A loop phenylalanine, with a valine beside it and a tyrosine nearby, marks the binding site on the target, peptidase Vpr from Bacillaceae. The binder is a 117-residue nanobody. Every structure and binding effect described here is computed, and none has been measured.

The target sequence, possibly a single domain of the protein: MSTIYIDPAINMKTDQMITIIIHFKTQPAHAAVAIAKSCGNPLSLEEAKQEVEASHLRFQNDIQKLLGDVGVAFKINHTYKTVFNGVSLSLPGNVITELIKSSEIAAIYANKEYKLDLPFVQF

The starting binder: QVQLVESGGGLVQPGGSLRLSCAASRSISSFIYMGWYRQAPGKERESVASHIGSSGTDYADSVKGRFTISRDNAKNTVYLQMNSLKPEDTAVYYCTTLSPDSETDSWGQGTQVTVSS

Modelled complex:
């Protein structure tokens, strides 16, 4: 099983609802086409878009089983299907570790300001 | 609804360097995706470099070690530093972004990079 990256800035001990960004393992359509071509197994853009759609259905099934079926409140706020394949999800922080069981998740990011690449910021 | 304007393209000899800039019309500090795509004549558009989330950067294998993506939130600008340029890097380079509040990505109009002797 591949390791899921979880942004260390995320408070995974709170029982309060927080919003996180879920990055899916399934590649965005243009990236998937490029990878398939380089591997000698061509994939049409339409087929790749269908795989992106399927990844969202698989994710929805995963979180229903992991969270919904056991009574944990959650909300998918946004779905991203273009240059980034994933969702914005609100759930209690202390249940985020259950998401490790999903086969679709590659990474989990905080929904916050992202740091500069520069060595330092002068104010 | 962010507008993106790329600059810094041009004609350069093999082995040369260019720095592309992508100016955004509003704050990019919370954007989950900032990246560069390129498209050569007769080829599919391909991802070159991306900055995702808090620490995720990814590069196409063909540019690893030569290209570096960065962002300056204070200037609302994303950069692509391109070193050791090769003729196969010739393409129109596009900046693209996605904010967490939008399900629609934004694209610039592109800047031409030509690597030729």
């Amino acid at each position: 099983m591949s390791t899921i990256y979880i942004d260390p800035a995320i408070n995974m001990k709170t029982d309060q609802m927080i919003t996180i960004i879920i990055h899916f393992k399934t590649q965005p359509a243009h990236a998937a086409v490029a990878i398939a071509k380089s591997c000698g197994n061509p994939l049409s853009l339409e087929e790749a878009k269908q795989e992106v759609e399927a990844s969202h259905l698989r994710f929805q099934n995963d979180i229903q089983k992991l969270l919904g079926d056991v009574g944990v409140a959650f909300k998918i706020n946004h779905t991203y299907k273009t240059v980034f394949n994933g969702v914005s999800l609100s759930l209690p922080g202390n249940v985020i570790t259950e998401l490790i069981k999903s086969s679709e998740i590659a990474a989990i990011y905080a929904n916050k300001e992202y740091k500069l690449d520069l060595p330092f910021v002068q104010f | 609804q962010v507008q993106l304007v790329e600059s810094g393209g041009g004609l350069v000899q093999p082995g040369g360097s260019l720095r592309l800039s992508c100016a955004a019309s509003r704050s990019i500090s919370s954007f989950i995706y900032m990246g560069w795509y390129r498209q050569a004549p007769g080829k599919e558009r391909e991802s070159v470099a991306s900055h995702i989330g808090s620490s995720g950067t990814d590069y196409a294998d063909s540019v690893k070690g030569r290209f570096t993506i960065s962002r300056d939130n204070a200037k609302n600008t994303v950069y692509l530093q391109m070193n050791s340029l090769k003729p196969e890097d010739t393409a129109v380079y596009y900046c693209t972004t996605l904010s967490p509040d939008s399900e629609t990505d934004s694209w610039g109009q592109g800047t031409q990079v030509t690597v030729s002797s």

Numbering runs sequentially along each chain, without an antibody scheme. At the start, binder Ile32, Tyr33, Ile52 and Leu98 surround target Phe84, and framework Tyr37 and Trp107 rest against target Val83. Among the binder's three recognition loops, CDR1 reaches target Glu113 and Tyr114, CDR2 meets target Tyr5 and Tyr109, and CDR3 follows the target from His78 to Phe84. This design is the first running best.

Binder Thr96, in CDR3, only grazes target Val83. Does the T96S variant retain, exceed or fall short of the binding of the running best?

Prediction: It retains it. Serine grazes Val83 in the same way, suggesting that threonine's methyl group contributes little. The substitution is not kept.

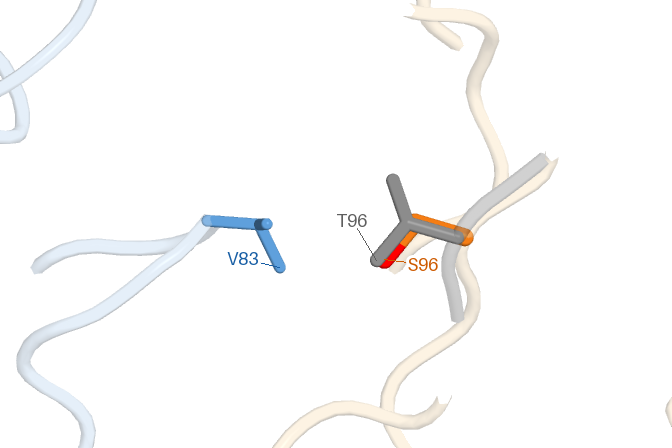
T96S beside target Val83, with the old side chain in gray, the new one in orange and the target in blue. Dashes in these pictures mark polar contacts in a single prediction; the description keeps to bonds found in a majority of the models.

Binder Ser102, in CDR3, has only slight contact with target Tyr80. Judge the S102P variant: does binding drop?

Prediction: Yes, it drops sharply. No reliable binding arrangement emerges, so contacts cannot explain the loss. Proline restricts the backbone and may distort the loop. Ser102 stays.

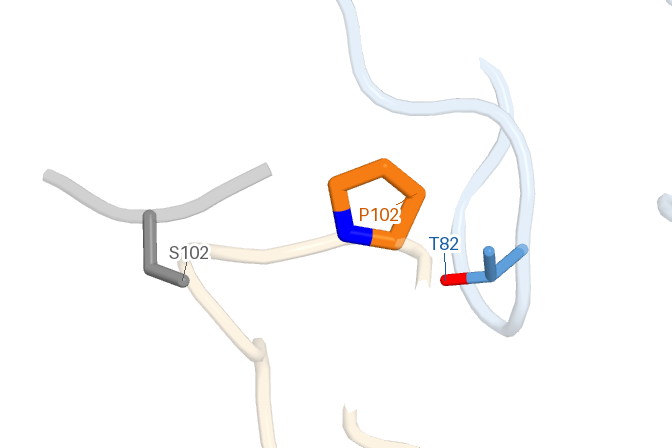
S102P laid onto the earlier design's pose, near target Thr82.

In CDR1, binder Ser30 brushes target Lys112, Glu113 and Tyr114, and binder Phe31 brushes that same tyrosine. Would S30N with F31L help or hurt the interaction?

Prediction: Help, and the pair enters the running best. Asn30 only skims target Lys112 and Glu113, and Leu31 has no consistent partner. Binder Ser55 gains contact with target Tyr109, while binder Asn73 loses its hydrogen bond to target Tyr114. These changes do not clearly explain the gain, and neither substitution can be credited alone.

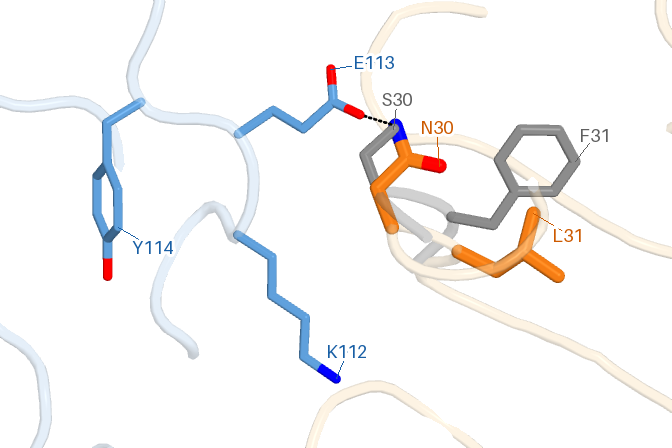
S30N and F31L with target Lys112, Glu113 and Tyr114.

Binder Leu98, in CDR3, lies against target Tyr80, Val83 and Phe84. Is the L98Q variant an improvement over the running best?

Prediction: Yes, an improvement, and it is carried forward. The binder shifts, and Gln98 rests on target Tyr80 and Thr82, hydrogen bonding to the Thr82 side chain and the backbone of Thr82 and Val83. Its amide probably satisfies polar groups that leucine cannot. Binder Tyr37 also gains a bond to the target Val83 backbone.

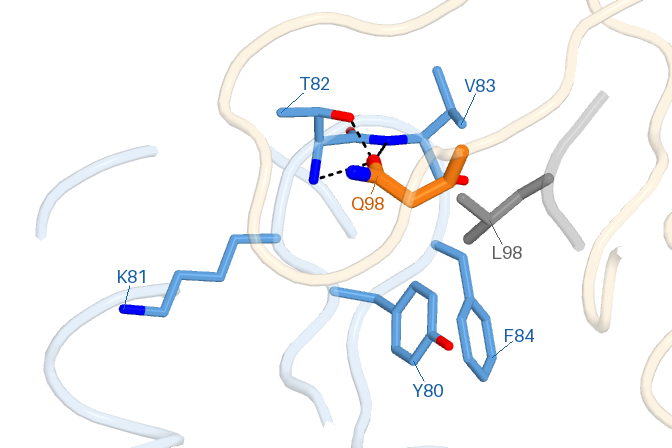
L98Q with the target stretch from Tyr80 to Phe84.

Binder Tyr33, in CDR1, contacts target Val83 and Phe84, while binder Asp105, in CDR3, hydrogen bonds to target Thr82 and touches Val83. Is Y33L with D105W worth making?

Prediction: Probably not; binding is expected to fall steeply, and both are discarded. The variant cannot be placed on the target with confidence. Lost aromatic packing, a lost hydrogen bond or tryptophan's bulk could each be responsible.

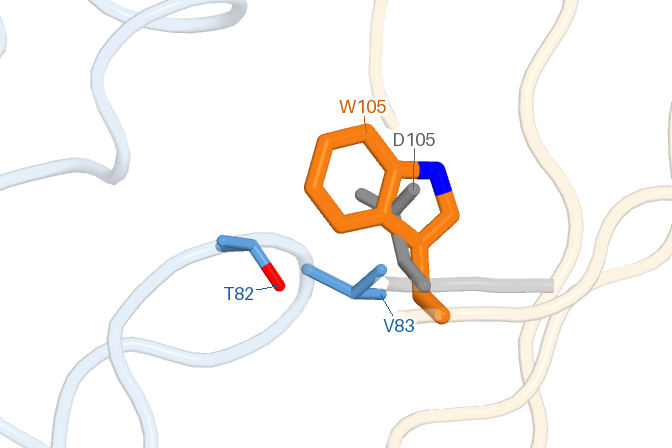
D105W with target Thr82 and Val83.

Binder Asp101, in CDR3, sits against target His78 and hydrogen bonds to it and to the target Thr79 backbone. Does D101F reduce the binder's affinity?

Prediction: Yes, affinity seems to decrease, so Asp101 remains. In a shifted pose, Phe101 scarcely reaches target His78 and Asn111. The ring apparently gives up aspartate's polar contacts without finding a surface to cover.

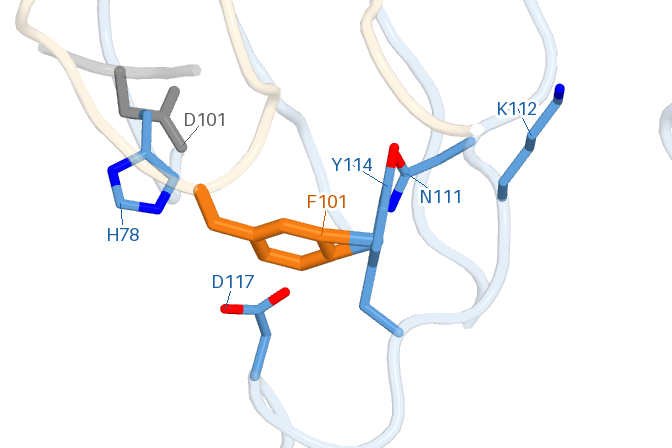
D101F near target His78 and Asn111, with the old binder laid onto the new pose.

Binder Gly53, in CDR2, makes only glancing contact with target Ile21 and Ala110. Does the G53R variant retain, exceed or fall short of the binding of the running best?

Prediction: It exceeds it by a wide margin and becomes the running best. Arg53 lies along target Tyr109 and Glu113 and hydrogen bonds to the backbone of target Ala110 and Asn111. The pose moves, and binder Asn30 now bonds to the backbone of target Asn111 and Glu113, although binder Tyr33 leaves target Phe84. Arginine's reach and hydrogen bond donors probably anchor this target segment beside CDR1.

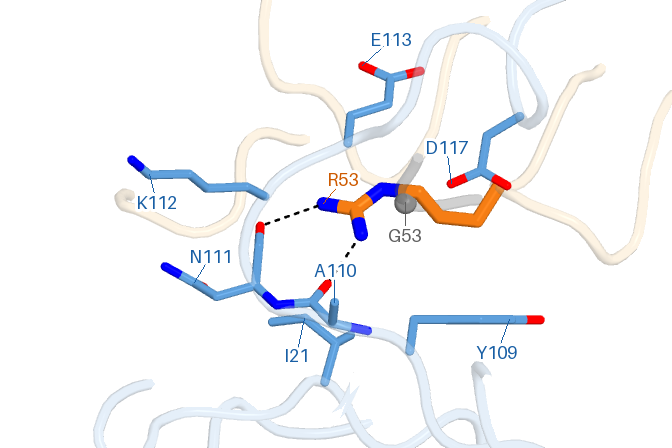
G53R with target Ile21 and the stretch from Tyr109 to Glu113.

Binder Asp101 now hydrogen bonds to target His78 through its own backbone. Judge the D101Q variant: does binding drop?

Prediction: No, it holds steady. Gln101 makes the same backbone bond, so another polar side chain appears acceptable in this pose. The running best is unchanged.

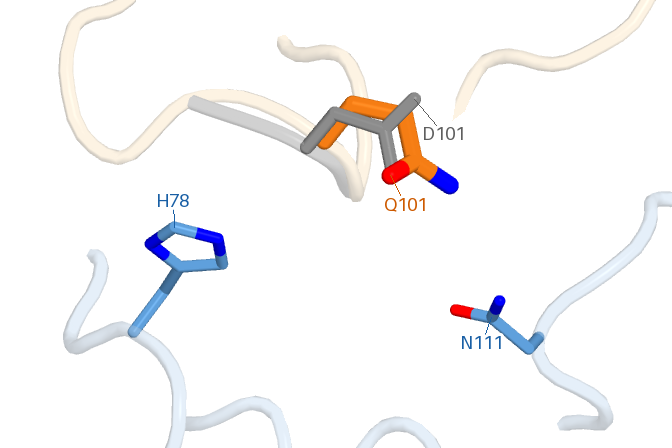
D101Q with target His78 and Asn111.

Binder Asp105 hydrogen bonds to target Thr82 and nestles against both Thr82 and Val83. Would D105L help or hurt the interaction?

Prediction: Hurt, and badly, so Asp105 is kept. Leu105 still touches target Val83, but the Thr82 bond disappears, the binder shifts, and its Ile32 leaves target Ile21. Leucine is roughly similar in shape to aspartate, which points to the polar group as the important feature.

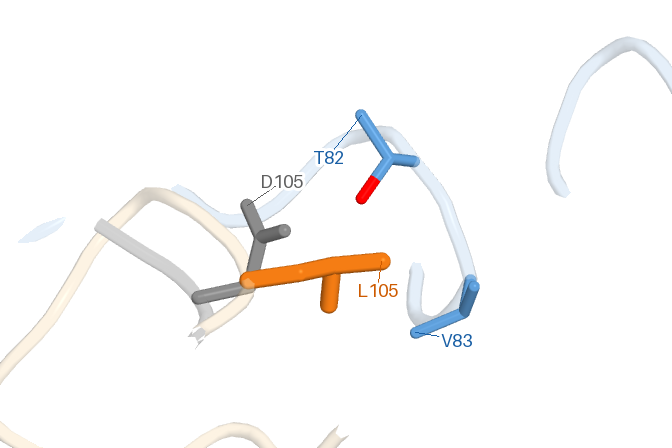
D105L with target Thr82 and Val83, the old binder laid onto the new pose.

Binder Glu103, in CDR3, leans on target Thr79. Is the E103S variant an improvement over the running best?

Prediction: No, it is on par and is not adopted. Ser103 hydrogen bonds to target His78 and the Thr79 backbone. These bonds may merely make up for lost packing and for the bonds to water they replace.

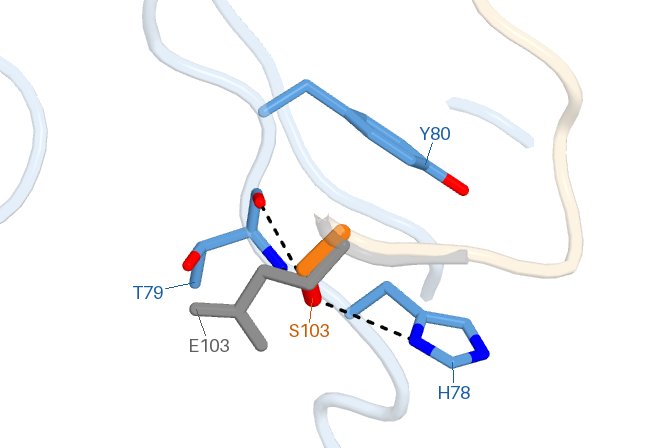
E103S with target His78, Thr79 and Tyr80.

Binder Arg53 contacts target Tyr109 and Glu113 and bonds to the target backbone at Ala110 and Asn111. Is R53M worth making?

Prediction: Probably not; binding is expected to fall, and Arg53 stays. Met53 settles against target Ile21 and Tyr109 in a shifted pose, without the backbone bonds, and binder Asn30 loses its own as well. A long, flexible side chain seems insufficient without the polar tip.

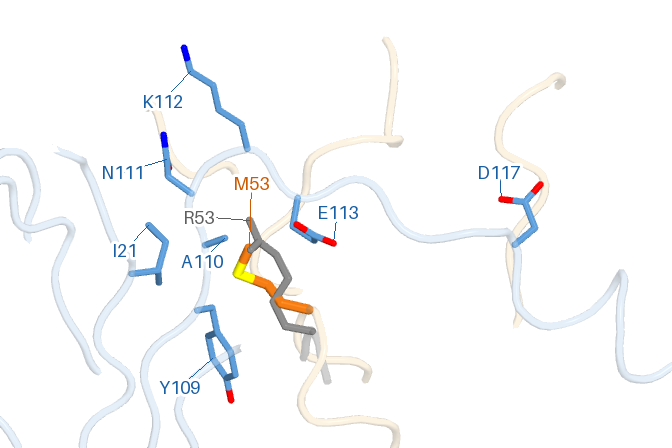
R53M with target Ile21 and the stretch from Tyr109 to Glu113.

Binder Glu103 still rests on target Thr79. Does E103N reduce the binder's affinity?

Prediction: No, affinity seems steady. Asn103 touches target His78 and hydrogen bonds to it and to the Thr79 backbone. As with serine, a shorter polar residue appears to trade one useful contact for another. The running best keeps glutamate.

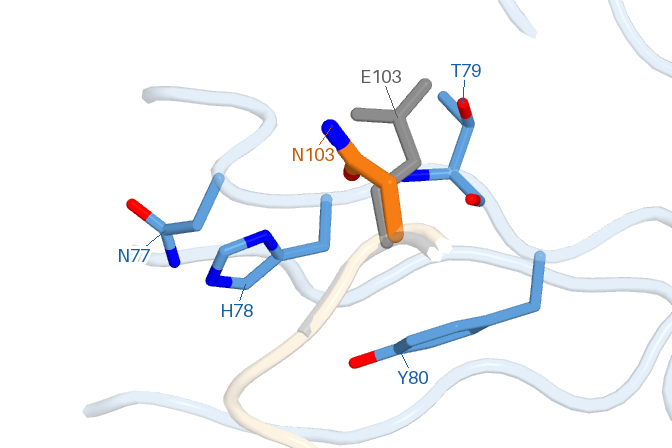
E103N with target Asn77, His78, Thr79 and Tyr80.

The backbone of binder Pro100, in CDR3, hydrogen bonds to target Tyr80. Does the P100R variant retain, exceed or fall short of the binding of the running best?

Prediction: It falls far short and is set aside. Arg100 keeps that bond, adds another to target Asn111 and touches target Lys112, but binder Asn30 loses its hold on Asn111, Lys112 and Glu113. The arginine may compete for that segment, and removing proline may also loosen CDR3.

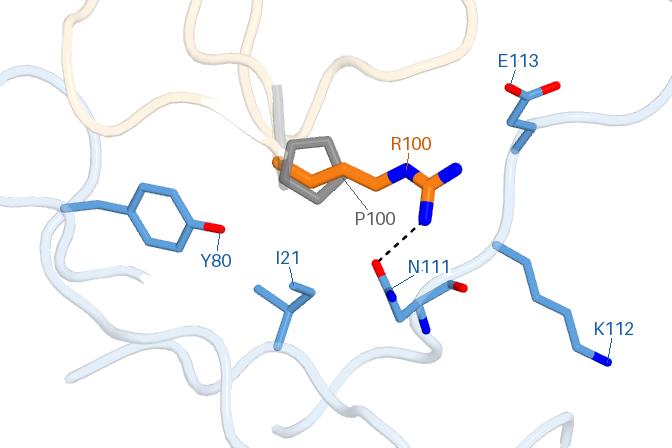
P100R with target Ile21, Tyr80, Asn111, Lys112 and Glu113.

Binder Ile32, in CDR1, fits against target Ile21, Tyr80 and Phe84, while binder Thr96 grazes target Val83. Judge the variant with I32M and T96D: does binding drop?

Prediction: Yes, it drops heavily, and neither is kept. Met32 has the same partners and Asp96 skims target Thr82 and Val83, but the pose shifts and binder Asn30 loses its bonds. Altered packing or a charge near a nonpolar surface could be the cause; the pair cannot be separated here.

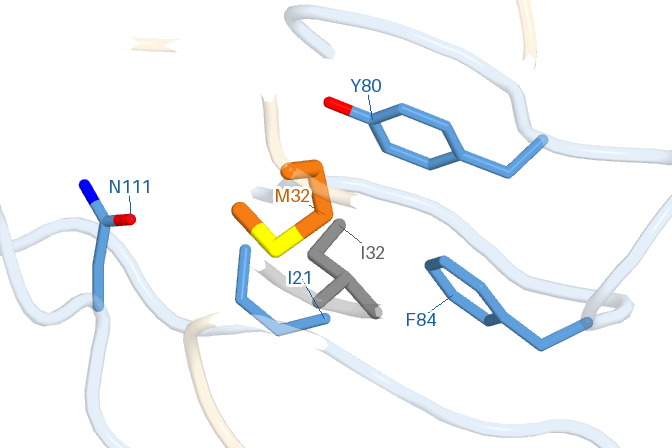
I32M with target Ile21, Tyr80, Phe84 and Asn111.

Binder Ser99, in CDR3, lightly brushes target Tyr80. Would S99A help or hurt the interaction?

Prediction: Neither, really. Ala99 makes the same faint contact, so the hydroxyl looks dispensable. The running best stays as it is.

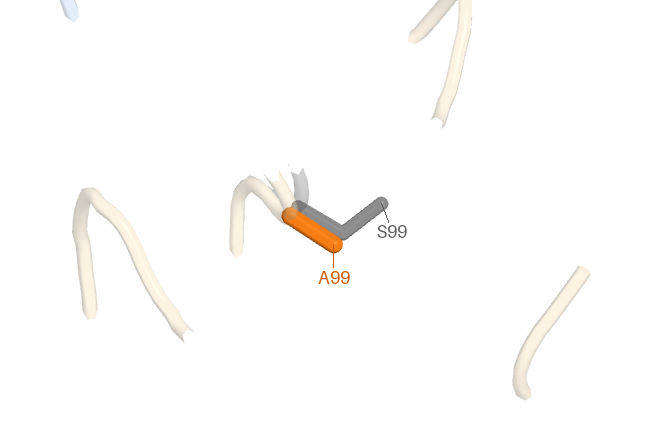
S99A, with no target residue close enough to be drawn.

Target Thr79 remains the packing partner of binder Glu103. Is the E103Y variant an improvement over the running best?

Prediction: No, it is a large step backward and is dropped. Tyr103 hardly engages target His78 or Thr79, and binder Asp101 loses its backbone bond to His78. Since serine and asparagine are tolerated, the bulky ring is a likelier cause than the missing charge.

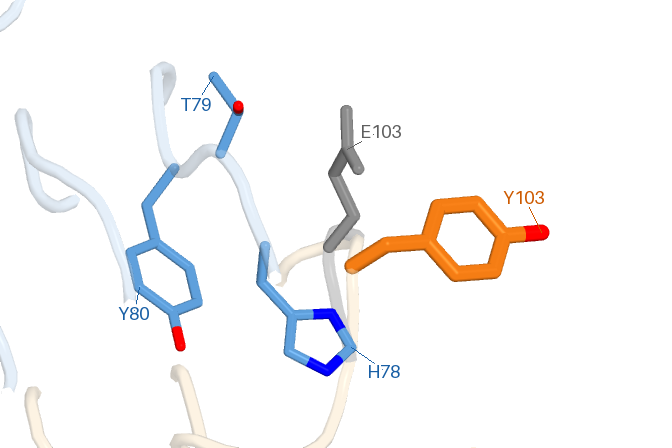
E103Y with target His78, Thr79 and Tyr80.

Binder Asn30 hydrogen bonds to the backbone of target Asn111 and Glu113 and lies against Lys112 between them. Is N30L worth making?

Prediction: Probably not; a large fall in binding is expected, so Asn30 remains. Leu30 simply rests on target Glu113, while binder Leu31 loses its bond to that residue and binder Arg53 its bond to target Asn111. The asparagine amide seems to support a network shared by CDR1 and CDR2.

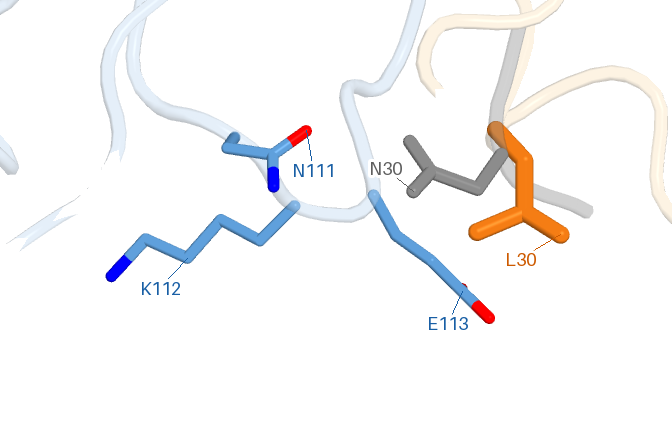
N30L with target Asn111, Lys112 and Glu113.

Binder Arg53 spans target Tyr109 and Glu113, bonding to the backbone between them. Does R53Y reduce the binder's affinity?

Prediction: Yes, affinity seems to decrease, and arginine is retained. Like methionine, Tyr53 meets target Ile21 and Tyr109 without the backbone bonds. Target Glu113 also loses its hydrogen bonds with binder Asn30 and Leu31 and its salt bridge with binder Arg71. Aromatic packing apparently cannot replace arginine's polar contacts.

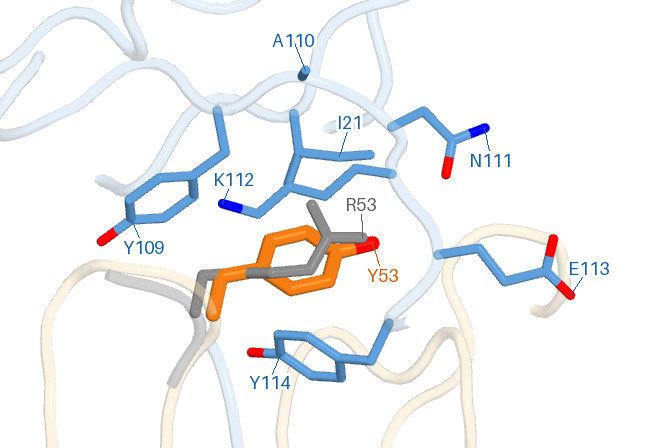
R53Y with target Ile21 and the stretch from Tyr109 to Tyr114.

The best design overall carries S30N, F31L, G53R and L98Q. It is predicted to bind far better than the start, and its interface is modelled with confidence.

Its sequence: QVQLVESGGGLVQPGGSLRLSCAASRSISNLIYMGWYRQAPGKERESVASHIRSSGTDYADSVKGRFTISRDNAKNTVYLQMNSLKPEDTAVYYCTTQSPDSETDSWGQGTQVTVSS

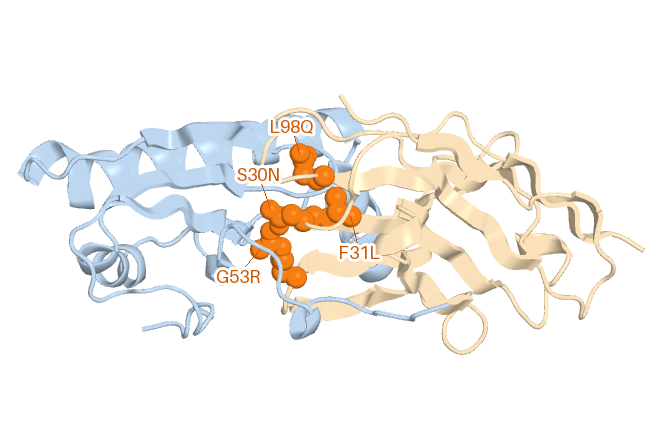
The final complex, with the target in pale blue, the binder in pale orange and side chains that differ from the start as orange spheres.

The predictions favor a binder that joins nonpolar packing to hydrogen bonds with the target's backbone. Binder Ile32 and Ile52 cover the patch around target Phe84, and the rings of binder Tyr33, Tyr37 and Trp107 gather around target Val83, though none of these is varied alone. The target segment from Ala110 to Glu113 is best served by arginine at binder position 53 and asparagine at 30. Target Thr82 favors a hydrogen bond acceptor, aspartate, at binder position 105. Glutamine is preferred to leucine at 98, although in the final pose it keeps only its packing against target Tyr80.

The predictions tolerate small residues at binder positions 96 and 99, glutamine at 101, and serine or asparagine at 103, without rewarding them. They disfavor nonpolar or aromatic replacements at 30, 53, 101, 103 and 105, proline at 102, and arginine in place of Pro100. They also argue against new contacts that come at the expense of binder Asn30's hold on the target backbone.